The target was the Gll2830 protein from Gloeobacterales, or possibly one domain of it. Its binding site was largely helical, with hydrophobic side chains bordered by charged ones and by exposed loop backbone.

Target sequence: MSPMSSQSSLKPIAGAALIQEWLKAKLSERLKISTEEIDPEETFSSHGLSSAQALILLAQLEEWLDLHLSPTLFWNHPTLVSFSHRIAEEAAGPAHPKPDQGEPRWKR

Starting binder, a nanobody numbered sequentially along its chain: EVQLQASGGGLVQAGGSLRLSCAASRSFKRVLEPGWYRQAPGKQRELVASILGLDIKTYPDSVKGRFAISRDNAENTVYLQMNSLKPEDTAVYYCNTNYLNLGEFWGQGTQVTVSS

Structure prediction before any mutation:
């Protein structure tokens, strides 16, 4: 799986670029590197982002965008380009239903 | 469609303060980069302050340390606190933002005039 294939299959979604810029800024801050050292088509791990740091970013995205986001998104969309596009897709479809009443969802 | 209503401008003496407000007609959930811009007569519009996400703030050197942007998602409003105002801050101030999947929207602007 490579950034080339995900880039060629992506549809434009309004706001994906701003999510990508937010991710760059957060990576720069957490990894102590300049934004110019961040290649949006390389993987998060190739820039040095740990699994724990990735989960922190995911939680920040959930708060900002009022979404529930699976950690598997980092595996399935491992570059800033593909991840930001996928986050924008999550927000663009029918509103992701929030769990209500706090009832557990069994299954899976 | 989103409407942004900017307010809070006015005439103020140099050294004074003003607080601009920009209220949106739609919930601020998924607002990506609310910001303030200004345009003086005969000049190009320039960025004054923006927030990317909830907390990444950007200011040009001309206002850094004097202006502060904030957002209040419960009130669907972004604010610009302007302190230590100078005559060169005189301009029409516009708010804008991007909504995820809806795009960019601009307010009509509010006049700020700083007398020396």
């Amino acid at each position: 799986m490579s950034p080339m294939s995900s880039q060629s299959s992506l549809k434009p979604i309004a706001g994906a670029a701003l999510i990508q810029e937010w991710l760059k800024a957060k990576l720069s801050e957490r990894l102590k590197i300049s934004t110019e050292e961040i290649d949006p088509e390389e993987t998060f791990s190739s820039h040095g982002l740990s699994s724990a740091q990735a989960l922190i970013l995911l939680a920040q995205l959930e708060e900002w965008l009022d979404l529930h986001l699976s950690p598997t998104l980092f595996w399935n969309h491992p570059t800033l380009v593909s991840f930001s596009h996928r986050i924008a897709e999550e927000a663009a479809g029918p509103a992701h239903p929030k769990p209500d009443q706090g009832e557990p969802r069994w299954k899976r | 469609e989103v409407q942004l209503q900017a307010s809070g401008g006015g005439l103020v003496q140099a050294g004074g303060s003003l607080r601009l407000s920009c209220a949106a007609s739609r919930s601020f959930k998924r607002v990506l980069e609310p910001g303030w811009y200004r345009q003086a007569p005969g000049k190009q519009r320039e960025l004054v302050a923006s927030i990317l996400g909830l907390d990444i703030k950007t200011y040009p050197d001309s206002v850094k340390g004097r202006f502060a942007i904030s957002r209040d998602n419960a009130e669907n409003t972004v604010y610009l606190q302007m302190n230590s105002l100078k005559p060169e801050d005189t301009a029409v101030y516009y708010c804008n933002t991007n909504y995820l999947n809806l795009g960019e929207f601009w307010g009509q602007g509010t006049q700020v005039t700083v007398s020396s």

All structures and effects described here were computed, and none came from experiment.

At the start, the binder's CDR1 lay against target L18, W64 and D66, its CDR2 against W22 and K26, and its CDR3 against A14 and A91. Below, mutated positions belong to the binder and the residues they touch to the target. Each variant was compared with the baseline, the best design up to that point.

The first variant combined K29R in CDR1 with L100A and N101G in CDR3. K29 had formed a salt bridge with D66, L100 had packed against G15, I19, A88 and A91, and N101 had touched A92 and made a backbone hydrogen bond with A14. With these mutations, the binder was predicted to bind more avidly, and it became the baseline. R29 kept the salt bridge, A100 touched only A91, G101 kept the backbone bond, and binder R30 gained contact with L67. A less bulky CDR3 may have let CDR1 settle closer.

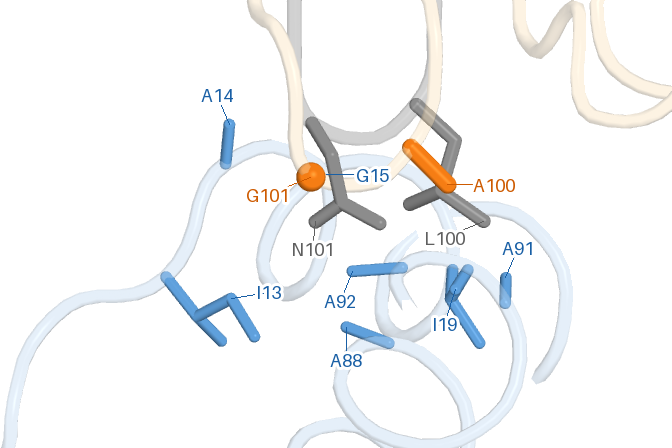
L100A and N101G near target A14, G15, I19 and A91, with old side chains gray, new ones orange and target residues blue. Here and below, any dashes link polar atoms that lie close in one sampled model; some don't hold up in repeat predictions, and the text doesn't count them.

Next came G53N and L54T in CDR2, with N98D in CDR3. G53 had only grazed W22 and W64, L54 had rested on E63 and W64, and N98 on L18. Versus the baseline, this variant was predicted to be much the weaker binder. It could not be placed reliably on the target. Adding polar groups beside hydrophobic surfaces was a plausible cause.

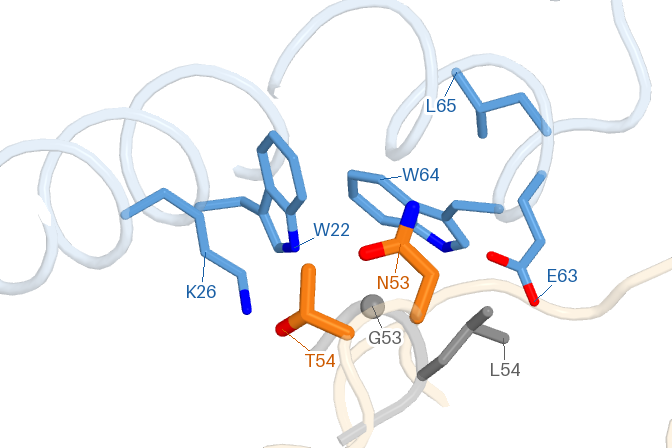
G53N and L54T laid onto the earlier pose, near target W22, E63 and W64.

Another variant carried E33I, G53W and N98A. E33, in CDR1, had touched L18 close to the like charge of E21, while G53 sat by the tryptophans and N98 on L18. These mutations yielded a binder expected to grip far less firmly. No dependable pose emerged, perhaps because the space at 53 could not hold an indole ring.

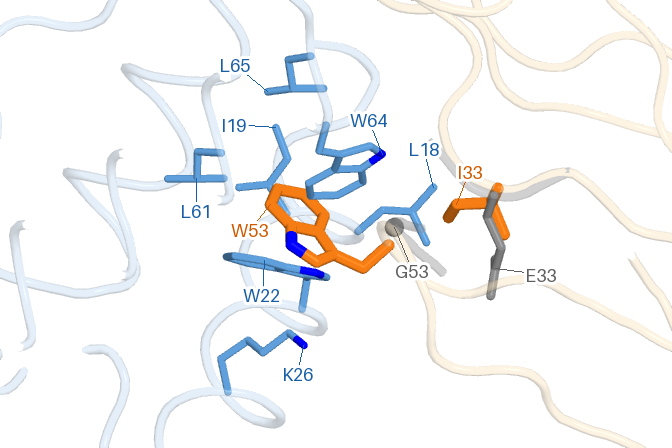
G53W and E33I laid onto the earlier pose, near target L18, W22 and W64.

P34L altered a CDR1 residue that had no persistent contact with the target. With it installed, the binder was predicted to be superior, and the mutation joined the baseline. L34 made no lasting contact either, and G101 lost its backbone bond to A14. The contacts did not explain the gain, though removing proline may have relaxed the loop.

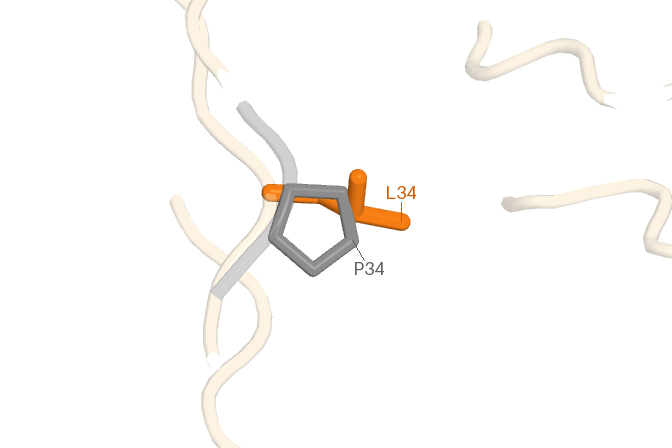
P34L, with no target residue close enough to be drawn.

L52E, G53R and G101A were then tried together. L52, in CDR2, had packed against L18, E21 and W22; G53 skimmed the tryptophans, and G101 now only brushed A14 and A92. By the model's reckoning, this was a far weaker binder than the baseline, with no trustworthy pose. Glutamate would have brought negative charge to a hydrophobic patch beside E21, and arginine may have crowded position 53.

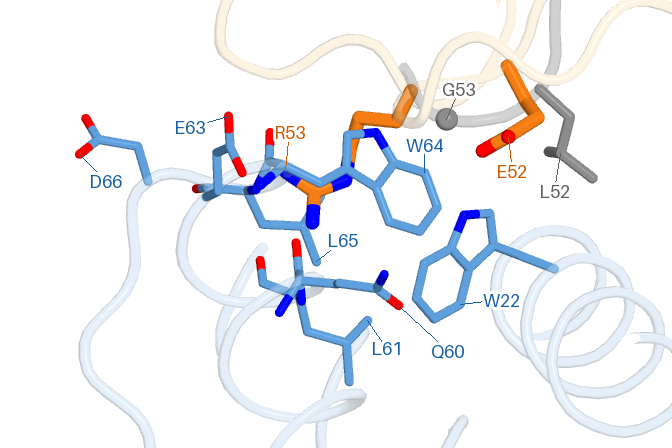
G53R and L52E laid onto the earlier pose, near target W22, E63 and W64.

The following variant contained R30K, L52P and D55N. R30, in CDR1, had hydrogen-bonded to the backbone of L65, D66 and A91. L52 lay on the patch around W22, and D55 paired with K26. With these changes, the binder was expected to bind far less avidly. Its placement was uncertain. Lysine keeps arginine's charge but lacks its broad array of hydrogen-bond donors, and proline could have distorted CDR2.

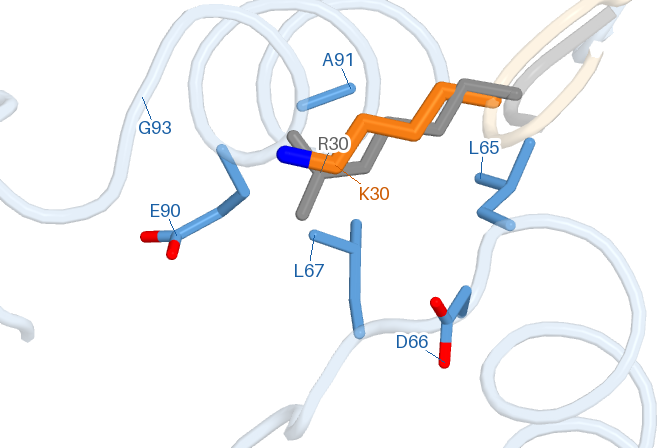
R30K near target L65, D66, L67 and A91.

R30V, L32M and L52W changed the same backbone-binding arginine, the leucine on W22, and CDR1's L32, which had nestled among G15, L18, I19 and W64. Versus the baseline, the modelled variant was by far the weaker binder. No convincing arrangement was found. Valine could supply none of R30's side-chain hydrogen bonds, although either leucine replacement might also have hurt.

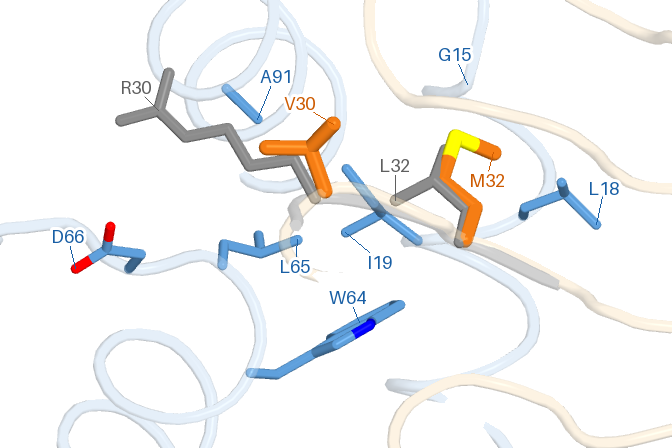
L32M and R30V laid onto the earlier pose, near target L18, I19, W64 and L65.

R30I was combined with V31Y and L54I. Besides R30's bonds, these positions had provided V31's backbone hydrogen bond to W64 and L54's packing on E63 and W64. The combination yielded a much looser predicted grip, again without a credible pose. Loss of the arginine was a recurring suspect, but it was never tested alone.

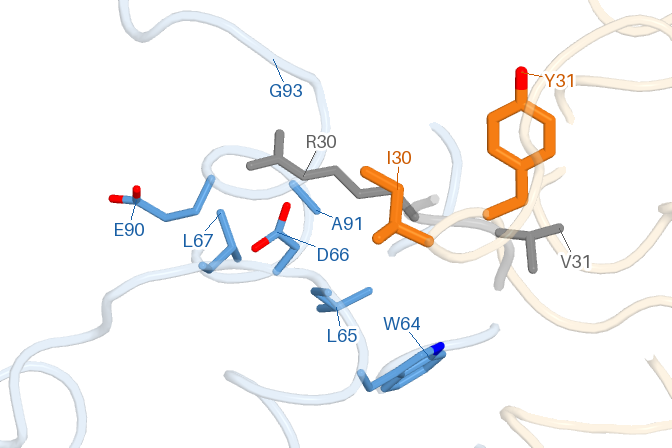
R30I and V31Y laid onto the earlier pose, near target W64, L65, D66 and A91.

In the variant with V31L, L32R and I56Y, the original residues had bonded to W64, filled the surface between L18 and W64, and, in CDR2, leaned on W22, respectively. With these installed, the binder was computed to be greatly inferior. The complex was poorly defined. Burying a charge in L32's hydrophobic surroundings would probably have been costly.

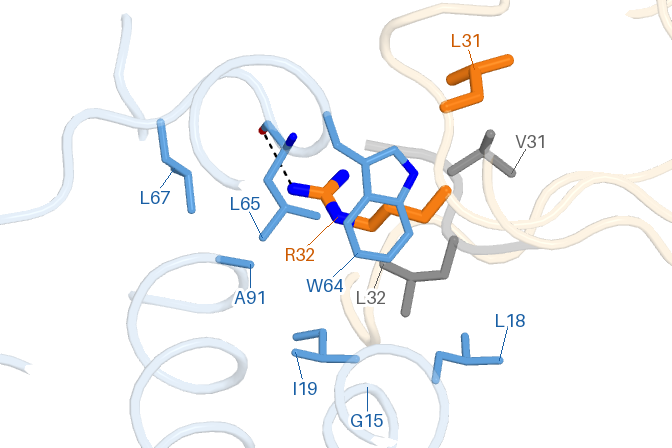
L32R and V31L near target G15, L18, I19 and W64.

I56T changed only the isoleucine resting on W22. By the model's reckoning, it was a weaker binder than the baseline. T56 no longer packed on W22 and merely grazed K26, suggesting that this smaller, more polar side chain gave up useful hydrophobic contact.

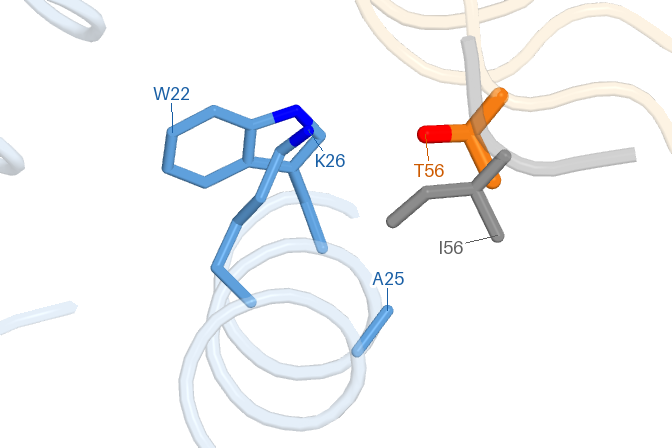
I56T near target W22, A25 and K26.

R29H, V31P and G101R replaced the salt-bridge partner of D66, the residue bonded to W64, and the glycine near A14 and A92. With them, the binder was predicted to bind much less avidly. The pose shifted. P31 kept the backbone bond, R101 reached A92, A95 and the backbone of P94, and I56 gained A25. However, H29 made no steady contact, and R30 lost its hold on L65, D66 and L67. The new contacts apparently could not compensate for those lost by CDR1.

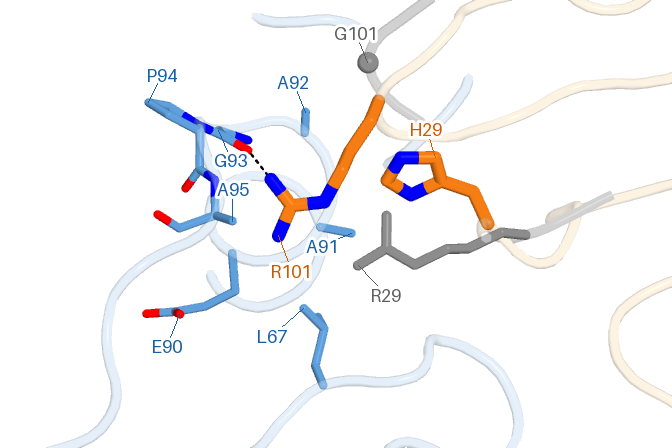
G101R and R29H, shown with target L67, A92, P94 and A95.

N98H alone exchanged the asparagine lying against L18. Versus the baseline, it was probably about as good a binder in the model, and the baseline stayed unchanged. H98 also packed on L18, so the ring seemed to fit without adding much.

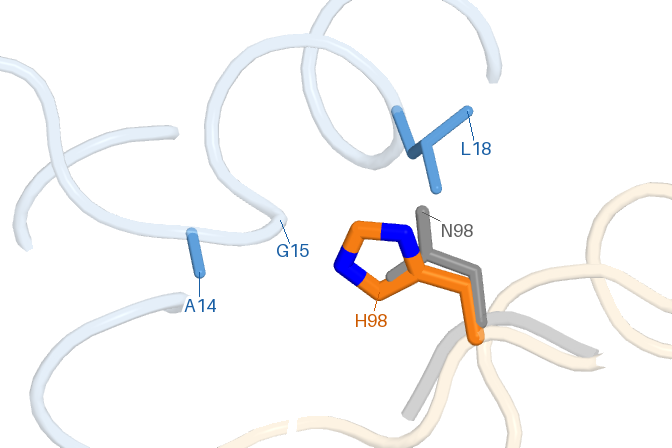
N98H near target A14, G15 and L18.

L32V, I56D and A100F altered the leucine between L18 and W64, the isoleucine on W22 and the alanine on A91. They yielded a binder expected to grip far less firmly. No pose could be assigned with confidence. Valine may have left a gap, aspartate suited an aromatic surface poorly, and phenylalanine may have been too bulky.

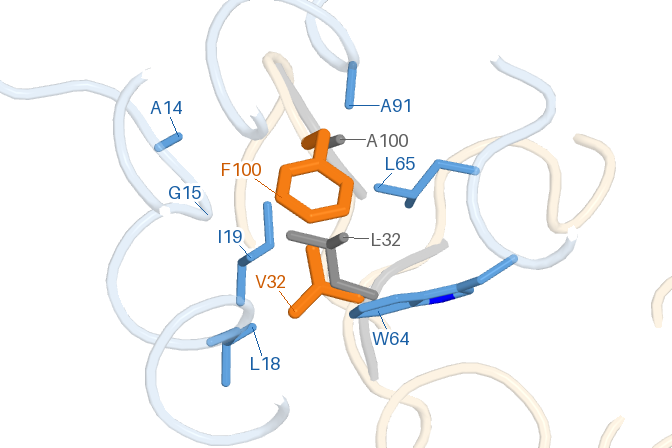
L32V and A100F laid onto the earlier pose, near target L18, I19, W64 and A91.

R29K, I56V and N98W modified the contacts with D66, W22 and L18, respectively. With these installed, the binder was predicted to be far inferior. In a shifted pose, K29 scarcely reached D66, V56 touched A25 in place of W22, and W98 spread over I13, A14 and L18. The large ring may have displaced the binder, since lysine at 29 had managed the salt bridge in the starting design.

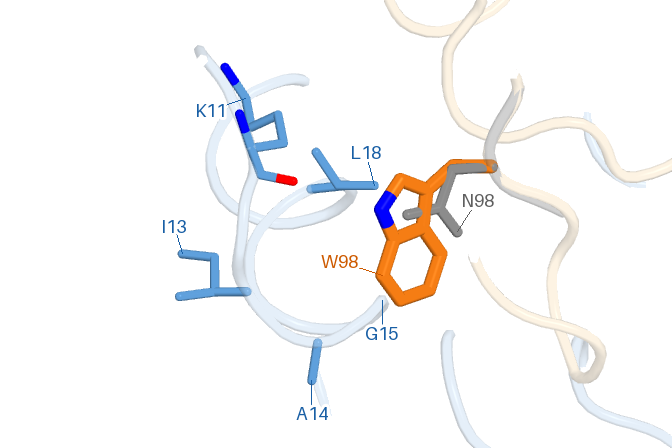
N98W near target I13, A14 and L18, with the old binder laid onto the new pose.

A100L restored the original leucine where alanine had been touching A91. By the model's reckoning, this was a weaker binder than the baseline. L100 packed on L65 as well as A91, but the pose moved. This isolated reversal suggested that a small residue let the binder seat better, and that L100A had contributed to the first gain.

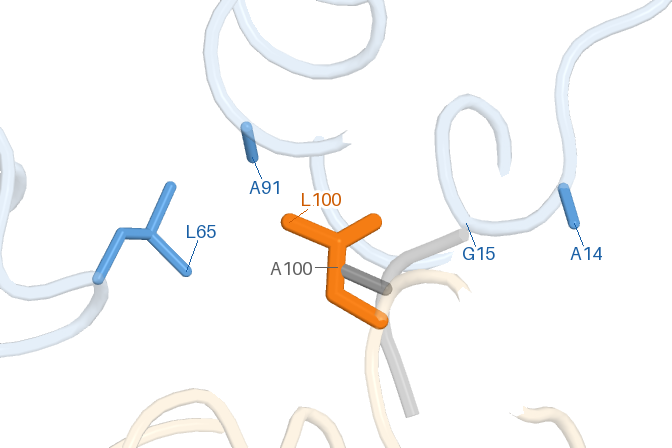
A100L near target G15, L65 and A91.

V31F, L52W and A100I enlarged residues that had contacted W64, the patch of L18, E21 and W22, and A91, respectively. With them, the binder was expected to bind far less avidly. F31 added packing on W64, W52 retained L18 and W22, and I100 touched A91 and A92. Yet the pose shifted, R30 lost its bonds to L65 and D66, and L32 left I19. The added bulk seemed to pry CDR1 from its seat.

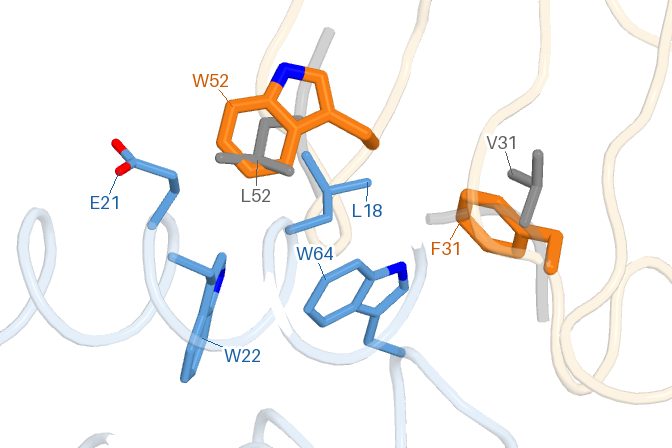
L52W and V31F near target L18, E21, W22 and W64.

E33L, I56M and N98H replaced the glutamate on L18 near E21, the isoleucine on W22 and the asparagine on L18. Versus the baseline, this variant was predicted to be the stronger binder, and it was adopted. L33 and H98 both packed on L18, and M56 covered W22 and A25, although D55 lost its salt bridge to K26. Since N98H alone had made little difference, the gain probably came from relieving repulsion at 33, extending the packing at 56, or both.

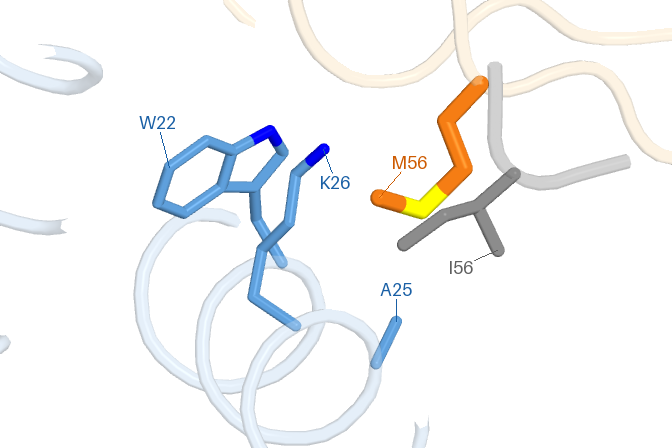
I56M near target W22, A25 and K26.

This was the best design overall, carrying K29R, E33L, P34L, I56M, N98H, L100A and N101G, and its predicted binding was far better than that of the starting design.

Final sequence: EVQLQASGGGLVQAGGSLRLSCAASRSFRRVLLLGWYRQAPGKQRELVASILGLDMKTYPDSVKGRFAISRDNAENTVYLQMNSLKPEDTAVYYCNTHYAGLGEFWGQGTQVTVSS

Its confidently modelled interface also included the target's C-terminal end. Binder R29 and L54 touched W106, and framework N73 hydrogen-bonded to the backbone of W106 and R108.

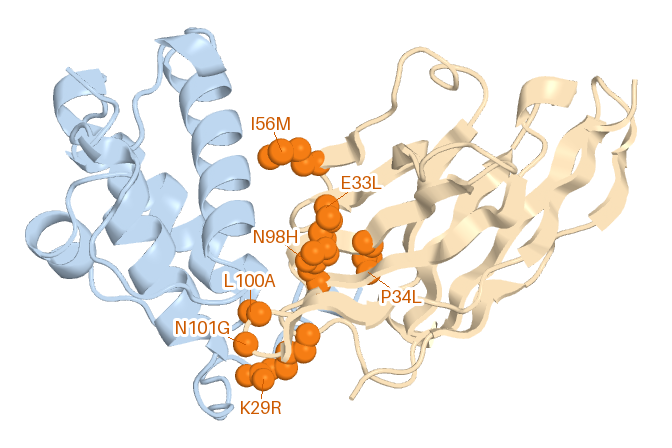
The final complex, with the target pale blue, the binder pale orange and side chains that differ from the start as orange spheres.

Taken together, the predictions favored a binder anchored by CDR1, with R29 paired to target D66, R30 bonded to the backbone of L65, D66 and A91, and the backbone of V31 bonded to W64. They favored medium-sized hydrophobic side chains over the target's L18, W22 and W64: leucine at binder positions 32, 33, 52 and 54, and methionine at 56. Leucine at 34 helped without touching the target. Position 98 accepted asparagine or histidine, alanine was preferred at 100, and the best designs had glycine at 53 and 101.

The predictions argued against shrinking residue 56 or making it polar, and against enlarging residue 100. They also disfavored replacing R30, putting charges on the hydrophobic surface, and adding large rings at 31, 52, 53 or 98, though that evidence came only from combined mutations. Extra contacts tended not to pay when they moved the binder out of its pose.